# Side-chain replacements in a minibinder against a Corallococcus DUF11 domain-containing protein

Target, the DUF11 domain-containing protein: MLSPWADGNGIGDACEVSGTVDVALTVTASPSPALVGTPVVYTFGLSQAGSRAEPEVVLTADLPEEAEYVSVTSSQGQCAHFEETLVCTLGAMAPSASASVGVTLRPRVPGSFSYEARVTTSLLETSESNNEAPAEVEALCESDAQLCARLMKTCGAVSATDNCGVARSVASCGTCSTGQSCNSSNVCE

Starting minibinder: QKKEDDDDEDFAEILSALLSRGNWRALEDIAKRFMKKKKKKKGKKGEFSIILAFIFYFLLQKRKN

A model of the two together, with the target as the first chain:
């Protein structure tokens, strides 16, 4: 006995009425980890694995308060930032199409924190498990060597404030080669 | 270098485009994010209020048409 929904003529079963939409989101950060006070670029990759075109793809992100927003680029469409919210309207994505959004942040504080980006499509997706990407932010205070290099000190003990605003006492920024001595500016001469 | 007024105008253009295309899924997501921020950042009424008023204004214009 056939159910009312399956009369066996096959027309409804054989029709692909709309196809599918499935926009996936990935993220990479460079550099990672980063130094506090220096820029980090987060590259969001979008890919359309569905069988029909999605007429409007939108990327949104709540940017972390622990980092300063610097800029955004996109391979298509347009982006705008207001407060800690970034919105990019990327327009249509055909099957197998890809798009990218590069977000530049500058960490204010050391540590590990994260923010999330999400893709929204105007048509319903077959899977929502791949439309979010947590972006990890790992920011460091400089090492003794990095502090020495930033200050252009190559020898001797140095007391200075690091990139995190912490007073540091570096026992030695290095030693001088034979025939040189460390001067009062902590440089070999 | 863009002026700050240019960034606000770009955001308004994005909202307007989403409204005119009827992308309610994106508009709802954006609105939810700003409602969350209002609860977390009591005291930033002016900035948050401007965004809510902007979204509401576009919704009202759509109803008139």

All structures and binding effects described here were computed, not measured.

Round 1. The binder received leucine in place of Arg33 and phenylalanine in place of Ile51. Arg33, on helix 2, had hydrogen-bonded to target Thr60 and paired with target Asp62; Ile51, on helix 3, had no lasting contact. Computed binding was essentially unchanged, and the starting design was retained. Leu33 only grazed the target and Phe51 stayed clear, suggesting that the arginine's bonds were dispensable or compensated by new ones nearby.

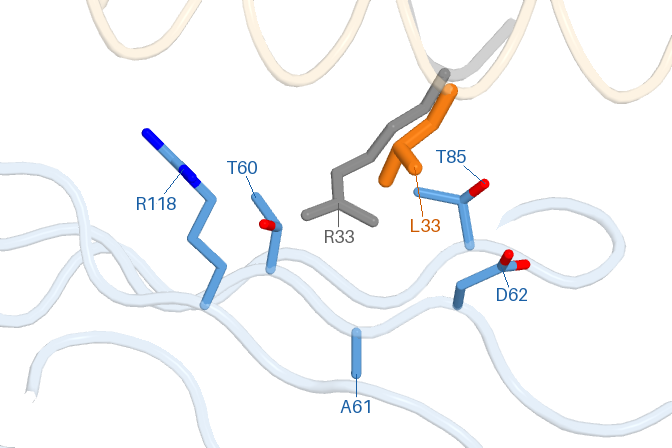
Leucine (orange) in place of binder Arg33 (gray), with target Thr60, Asp62, Thr85 and Arg118 (blue). Dashes in these pictures mark polar contacts in a single prediction; the description keeps to bonds found in a majority of the models.

Round 2. Aspartate in place of Ile30 and histidine in place of Phe34 altered helix 2, where the old residues had rested on target Val87 and on target Phe82 and Thr85, respectively. The variant was a much poorer predicted binder and was dropped. It could not be placed reliably on the target, plausibly because polar groups lose hydration against a nonpolar patch without gaining partners.

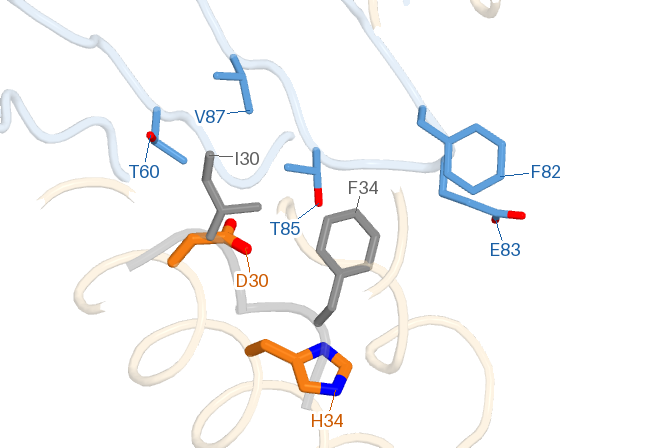
Aspartate and histidine in place of binder Ile30 and Phe34, near target Phe82, Thr85 and Val87.

Round 3. Helix 1 took valine in place of Phe11, which had covered target Ala80, Phe82 and Val87, and tryptophan in place of Arg21, which had formed a salt bridge with target Glu56. The predicted effect was negative, so neither was kept. Val11 reached only Phe82, and Trp21 made no persistent contact. Either reduced nonpolar coverage or the missing charge pair could have been responsible.

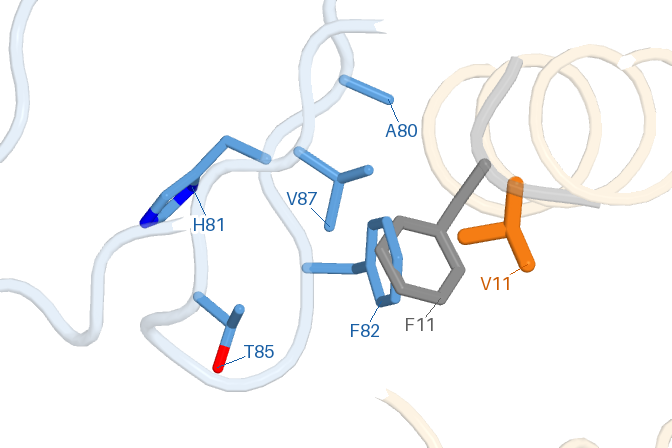
Valine in place of binder Phe11, with target Ala80, Phe82 and Val87.

Round 4. Methionine in place of Phe11 was combined with isoleucine in place of Leu18, a helix 1 residue lying against target Thr89. The pair was predicted to stabilize the complex and became the best design so far. Met11 kept the phenylalanine's contacts and added target His81, while Ile18 reached target Val58 as well as Thr89. Closer fit to the target's strands was a likely reason, though the two contributions could not be separated.

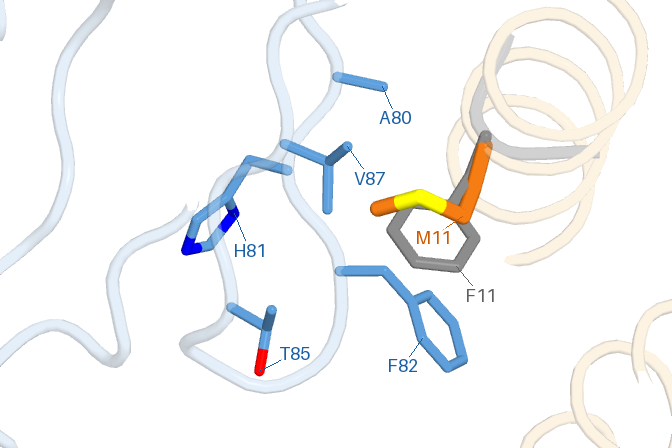
Methionine in place of binder Phe11, with target Ala80, His81, Phe82 and Val87.

Round 5. Helix 2 was given glutamate in place of Ala26, which had sat against target Val58 and Thr120, and asparagine in place of Ile30, which had touched target Thr60 and Val87. Computed binding went down sharply, and both were discarded. No dependable pose emerged. Crowding at position 26, polarity at position 30, or both probably disrupted the fit.

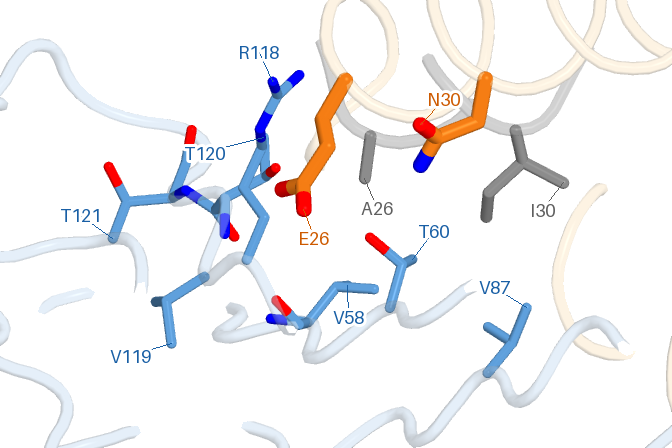
Glutamate and asparagine in place of binder Ala26 and Ile30, overlaid on the earlier pose beside target Val58, Thr60, Val87 and Thr120.

Round 6. The replacements were asparagine in place of Ile18, the contact with target Val58 and Thr89, and arginine in place of Lys41, a loop residue paired with target Glu83 and Glu84. The variant scored below the best design so far in predicted binding and was set aside. Arg41 still formed salt bridges, with target Glu65 and Glu84, whereas Asn18 lost Val58, making weaker nonpolar packing the likelier cause.

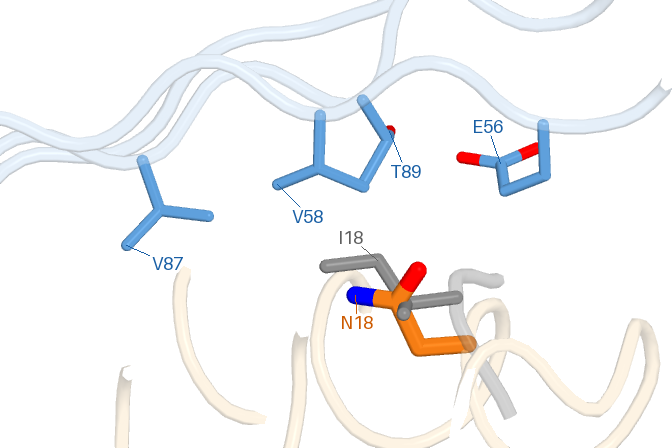
Asparagine in place of binder Ile18, with target Val58 and Thr89.

Round 7. Two charges were reversed, with lysine in place of Asp10 and glutamate in place of Arg25. Asp10 had only brushed target Ala80; Arg25 had hydrogen-bonded to target Thr121 and Leu123 and paired with target Glu128. The predicted effect was neutral, and neither was adopted. Lys10 bonded to the backbone of target Cys79, and Glu25 paired with target Arg118 while lying near the like-charged Glu128. Gains and losses may have cancelled.

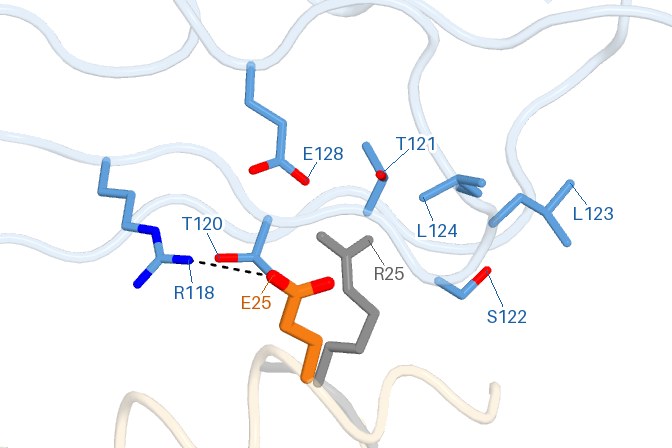
Glutamate in place of binder Arg25, with target Arg118, Thr121, Leu123 and Glu128.

Round 8. Helix 1 received methionine in place of Asp8, which had lain against target Phe82, and glutamine in place of Leu19, which had no regular target contact. This was a much better predicted binder and became the best design so far. Met8 also rested on Phe82, Gln19 remained off the interface, and binder Lys37 and Lys44 gained contacts with target Glu84 and Glu83, respectively. Methionine probably suited the aromatic ring better than a carboxylate did, especially near these acidic residues, although Gln19 may also have contributed.

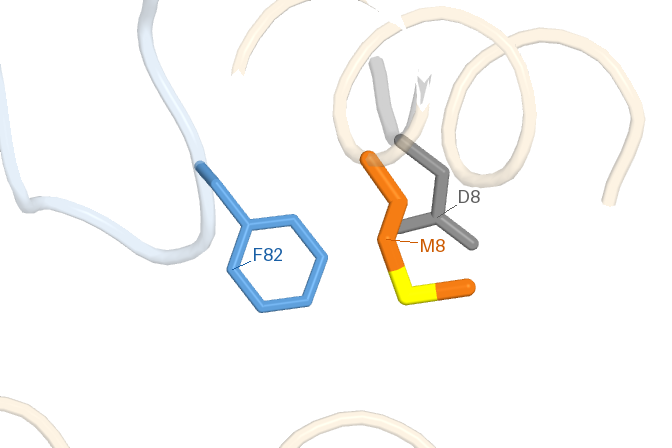
Methionine in place of binder Asp8, beside target Phe82.

Round 9. Glutamate in place of Ile18 and glutamine in place of Ala26 changed both binder residues flanking target Val58. They were predicted to destabilize the complex strongly and were not kept. Gln26 hydrogen-bonded to target Glu56 and Thr120, but Glu18 lost Val58 and approached the negative Glu56, and binder Ile14 lost some packing. Repulsion and crowding apparently outweighed the new bonds.

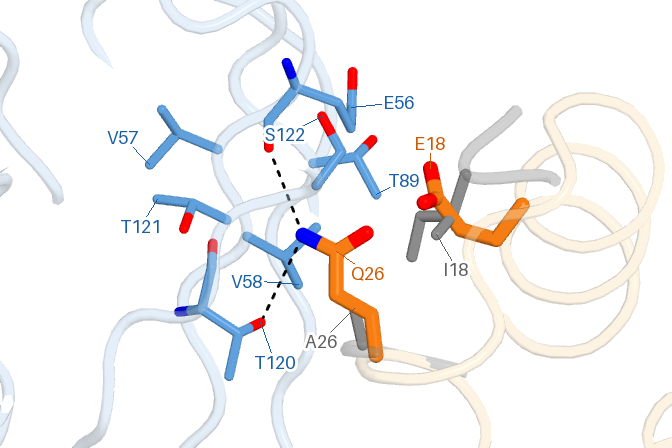
Glutamate and glutamine in place of binder Ile18 and Ala26, with target Glu56, Val58, Thr89 and Thr120.

Round 10. The binder took aspartate in place of Glu4, which had been near the like-charged target Glu83, and serine in place of Lys37, which had paired with target Asp62 and hydrogen-bonded to target Glu83, Glu84 and Thr85. Computed binding held level, and the best design so far stood. Asp4 remained near Glu83, and Ser37 bonded only to Glu84. The lysine's network seemed to add little, perhaps because water competes for such partners.

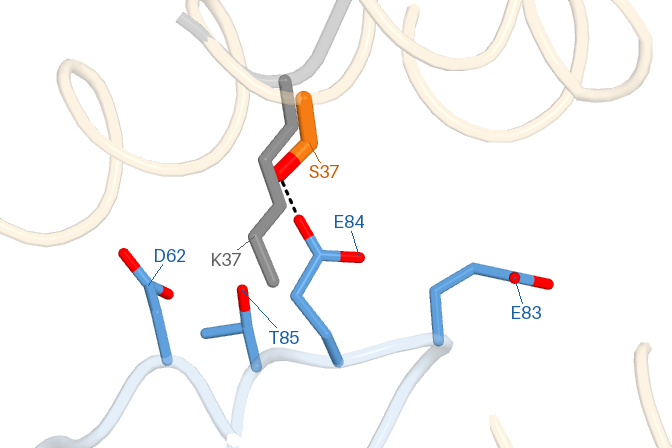
Serine in place of binder Lys37, with target Asp62, Glu83, Glu84 and Thr85.

Round 11. Glutamate in place of Ala17 accompanied lysine in place of Arg21. Ala17 had skimmed target Thr89, while Arg21 had hydrogen-bonded to it and paired with target Glu56. Predicted binding scarcely moved, so neither was retained. Lys21 touched Glu56 without a salt bridge, and Glu17, though close to that negative charge, took over the bond to Thr89, possibly offsetting the loss.

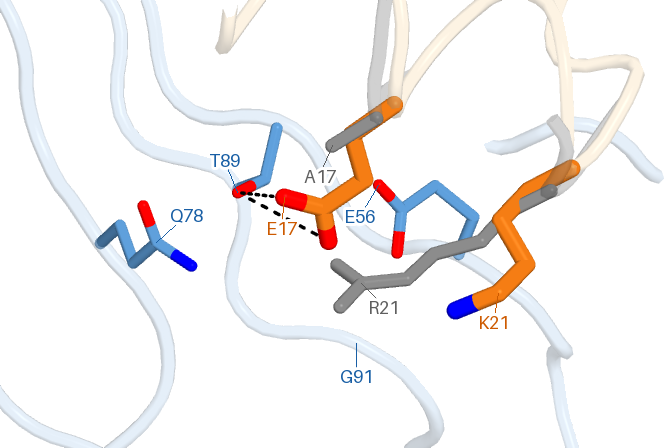
Glutamate and lysine in place of binder Ala17 and Arg21, with target Glu56 and Thr89.

Round 12. The variant carried phenylalanine in place of Asn23 and tyrosine in place of Phe34. Asn23, in the loop between helices 1 and 2, had hydrogen-bonded to the backbone of target Glu56 and Thr120; Phe34 had contacted target Phe82 and Thr85. The predicted effect was strongly negative, and the pair was dropped. The binding pose was uncertain. Phenylalanine cannot supply asparagine's side-chain hydrogen bonds, and the tyrosine hydroxyl may also have fitted poorly.

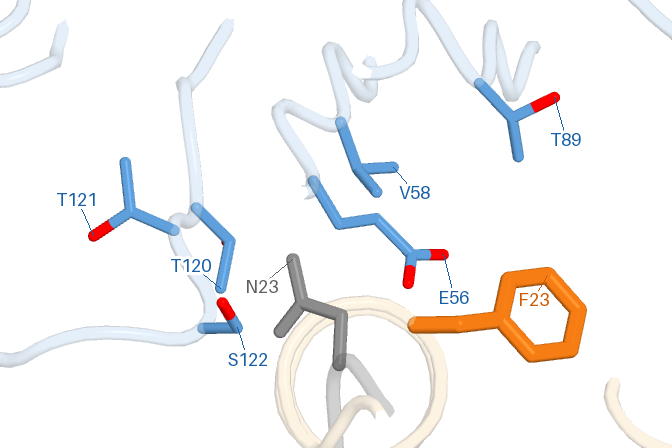
Phenylalanine in place of binder Asn23, with target Glu56, Val58, Thr120 and Ser122.

Round 13. Tyrosine in place of Glu4, the neighbour of target Glu83, was paired with phenylalanine in place of Ile14, which had spanned target Gln78, Cys79, Ala80, Val87 and Thr89. In predicted binding the variant scored far below the best design so far and was discarded. Tyr4 hardly met the target. Phe14 lost Val87, and binder Arg21 and Ile30 also lost contacts, suggesting that the ring disturbed the seating of the helices.

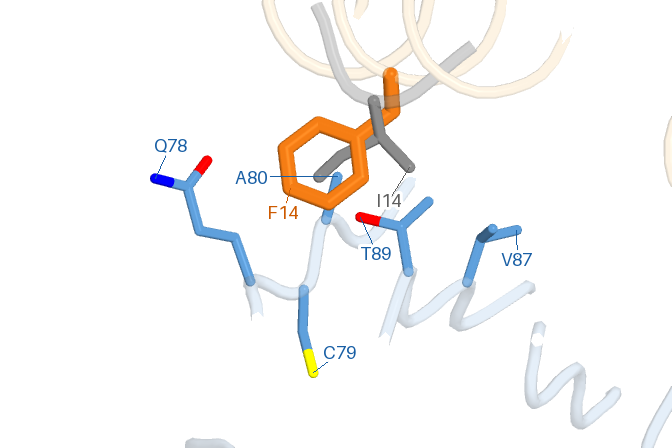
Phenylalanine in place of binder Ile14, with target Gln78, Cys79, Ala80, Val87 and Thr89.

Round 14. The binder received arginine in place of both Asn23 and Ala26, neighbours that had fitted against target Val58 and Thr120. Computed binding went down steeply, and neither was carried forward. No convincing complex was obtained, probably because long, charged side chains could not occupy the space used by small ones.

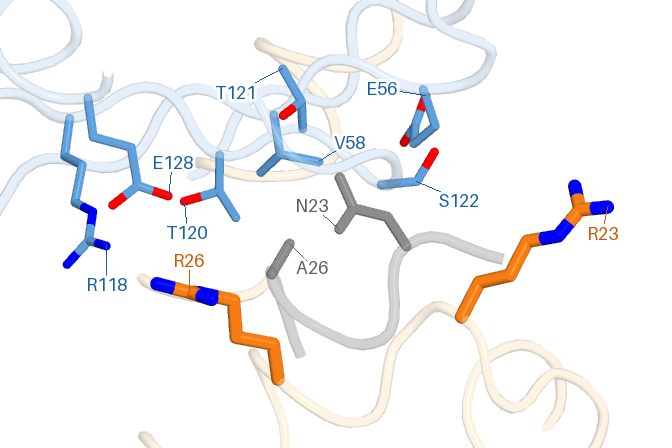
Arginines in place of binder Asn23 and Ala26, overlaid on the earlier pose beside target Glu56, Val58 and Thr120.

Round 15. Leucine in place of Ile30, the contact with target Thr60 and Val87, was combined with serine in place of Lys37, the partner of target Asp62. The variant was a comparable predicted binder and was not adopted. Leu30 preserved both contacts, while Ser37 only grazed target Thr85. Together with rounds 2 and 5, this suggested that nonpolar character mattered more than branching at position 30.

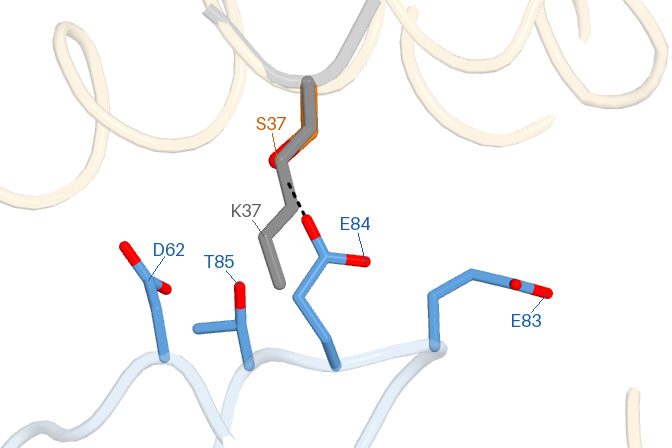
Serine in place of binder Lys37, near target Asp62, Glu84 and Thr85.

Round 16. Helix 1 took alanine in place of Met11, which had covered target Ala80, His81 and Val87, and valine in place of Arg21, which had bonded to target Glu56 and Thr89. The pair was predicted to destabilize the complex and was set aside. Ala11 touched only target Phe82, which binder Met8 no longer reached, and Val21 met Glu56 without polar bonds. As in round 3, shrinking position 11 was a plausible cause but could not be separated from losing Arg21.

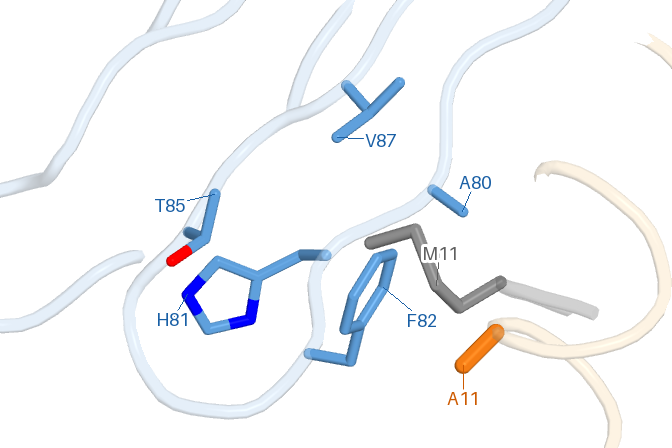
Alanine in place of binder Met11, with target Ala80, His81, Phe82 and Val87.

Round 17. Lysine in place of Arg33 and methionine in place of Lys37 changed the helix 2 residues that had formed salt bridges with target Asp62. The predicted effect was negligible, and the best design so far remained. Lys33 kept its salt bridge, while Met37 merely leaned on target Glu84, again implying that position 37 needed no charge.

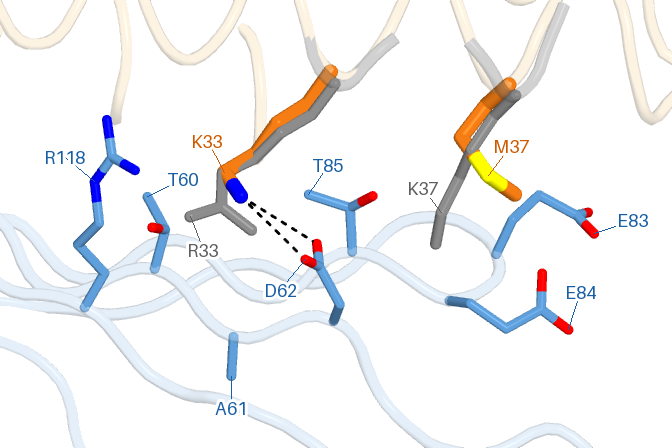
Lysine and methionine in place of binder Arg33 and Lys37, with target Thr60, Asp62 and Glu84.

Round 18. Aspartate in place of Glu4, near target Glu83, was joined by leucine in place of Ala26, which had nestled against target Val58 and Thr120. The result was a far poorer predicted binder and was dropped. Asp4 lay almost clear of the target. Leu26 contacted target Glu56, Thr120 and Thr121 but missed Val58, and binder Ile18 and Arg21 lost contacts. Since Asp4 had been tolerated in round 10, leucine's bulk probably wedged the surfaces apart.

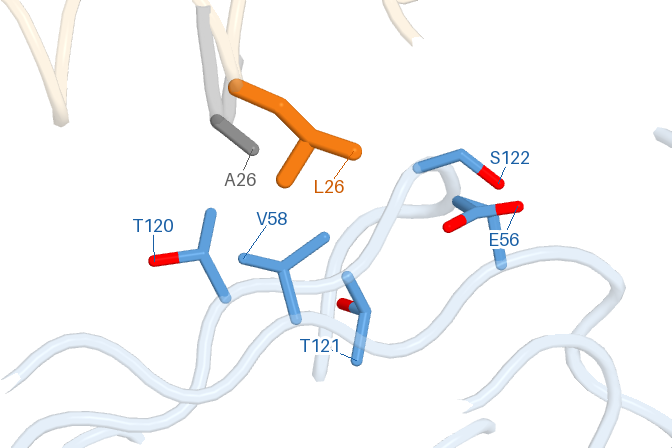
Leucine in place of binder Ala26, with target Glu56, Val58, Thr120 and Thr121.

The best design overall came from round 8 and carried Met8, Met11, Ile18 and Gln19. It was a far better predicted binder than the starting design, with a confidently modelled interface.

Final minibinder: QKKEDDDMEDMAEILSAIQSRGNWRALEDIAKRFMKKKKKKKGKKGEFSIILAFIFYFLLQKRKN

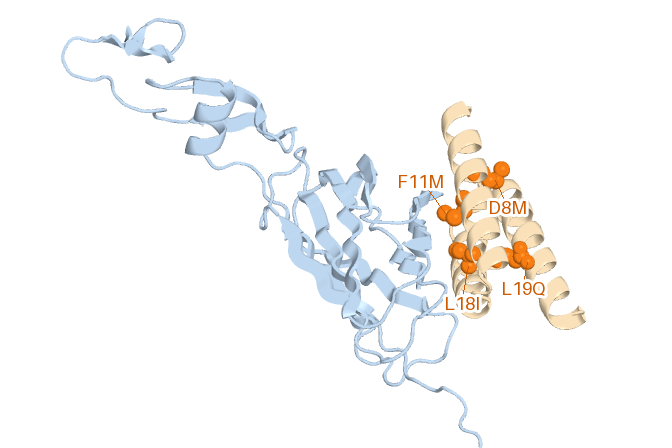
The final complex, with the target pale blue, the binder pale orange and the replaced side chains as orange spheres.

The predictions favored nonpolar coverage of the target's strands. On binder helix 1, this meant methionine at position 8 against target Phe82, methionine at 11 over target Ala80, His81 and Val87, and isoleucines at 14 and 18 along target Val87, Thr89 and Val58. On helix 2, it meant isoleucine or leucine at 30 and phenylalanine at 34. Near target Val58 and Thr120, the predictions favored a compact binder, with Asn23 bonding to the target backbone and alanine at 26.

The polar contacts of binder positions 25, 33 and 37 appeared replaceable, and lysine was tolerated at 21. Because replacements came in pairs, these preferences remained inferences. The features that accompanied poorer predicted binding, and so appeared best avoided, were larger residues at 14, 23 or 26, small ones at 11, uncharged ones at 21, polar ones at 18 or 30, and histidine or tyrosine at 34.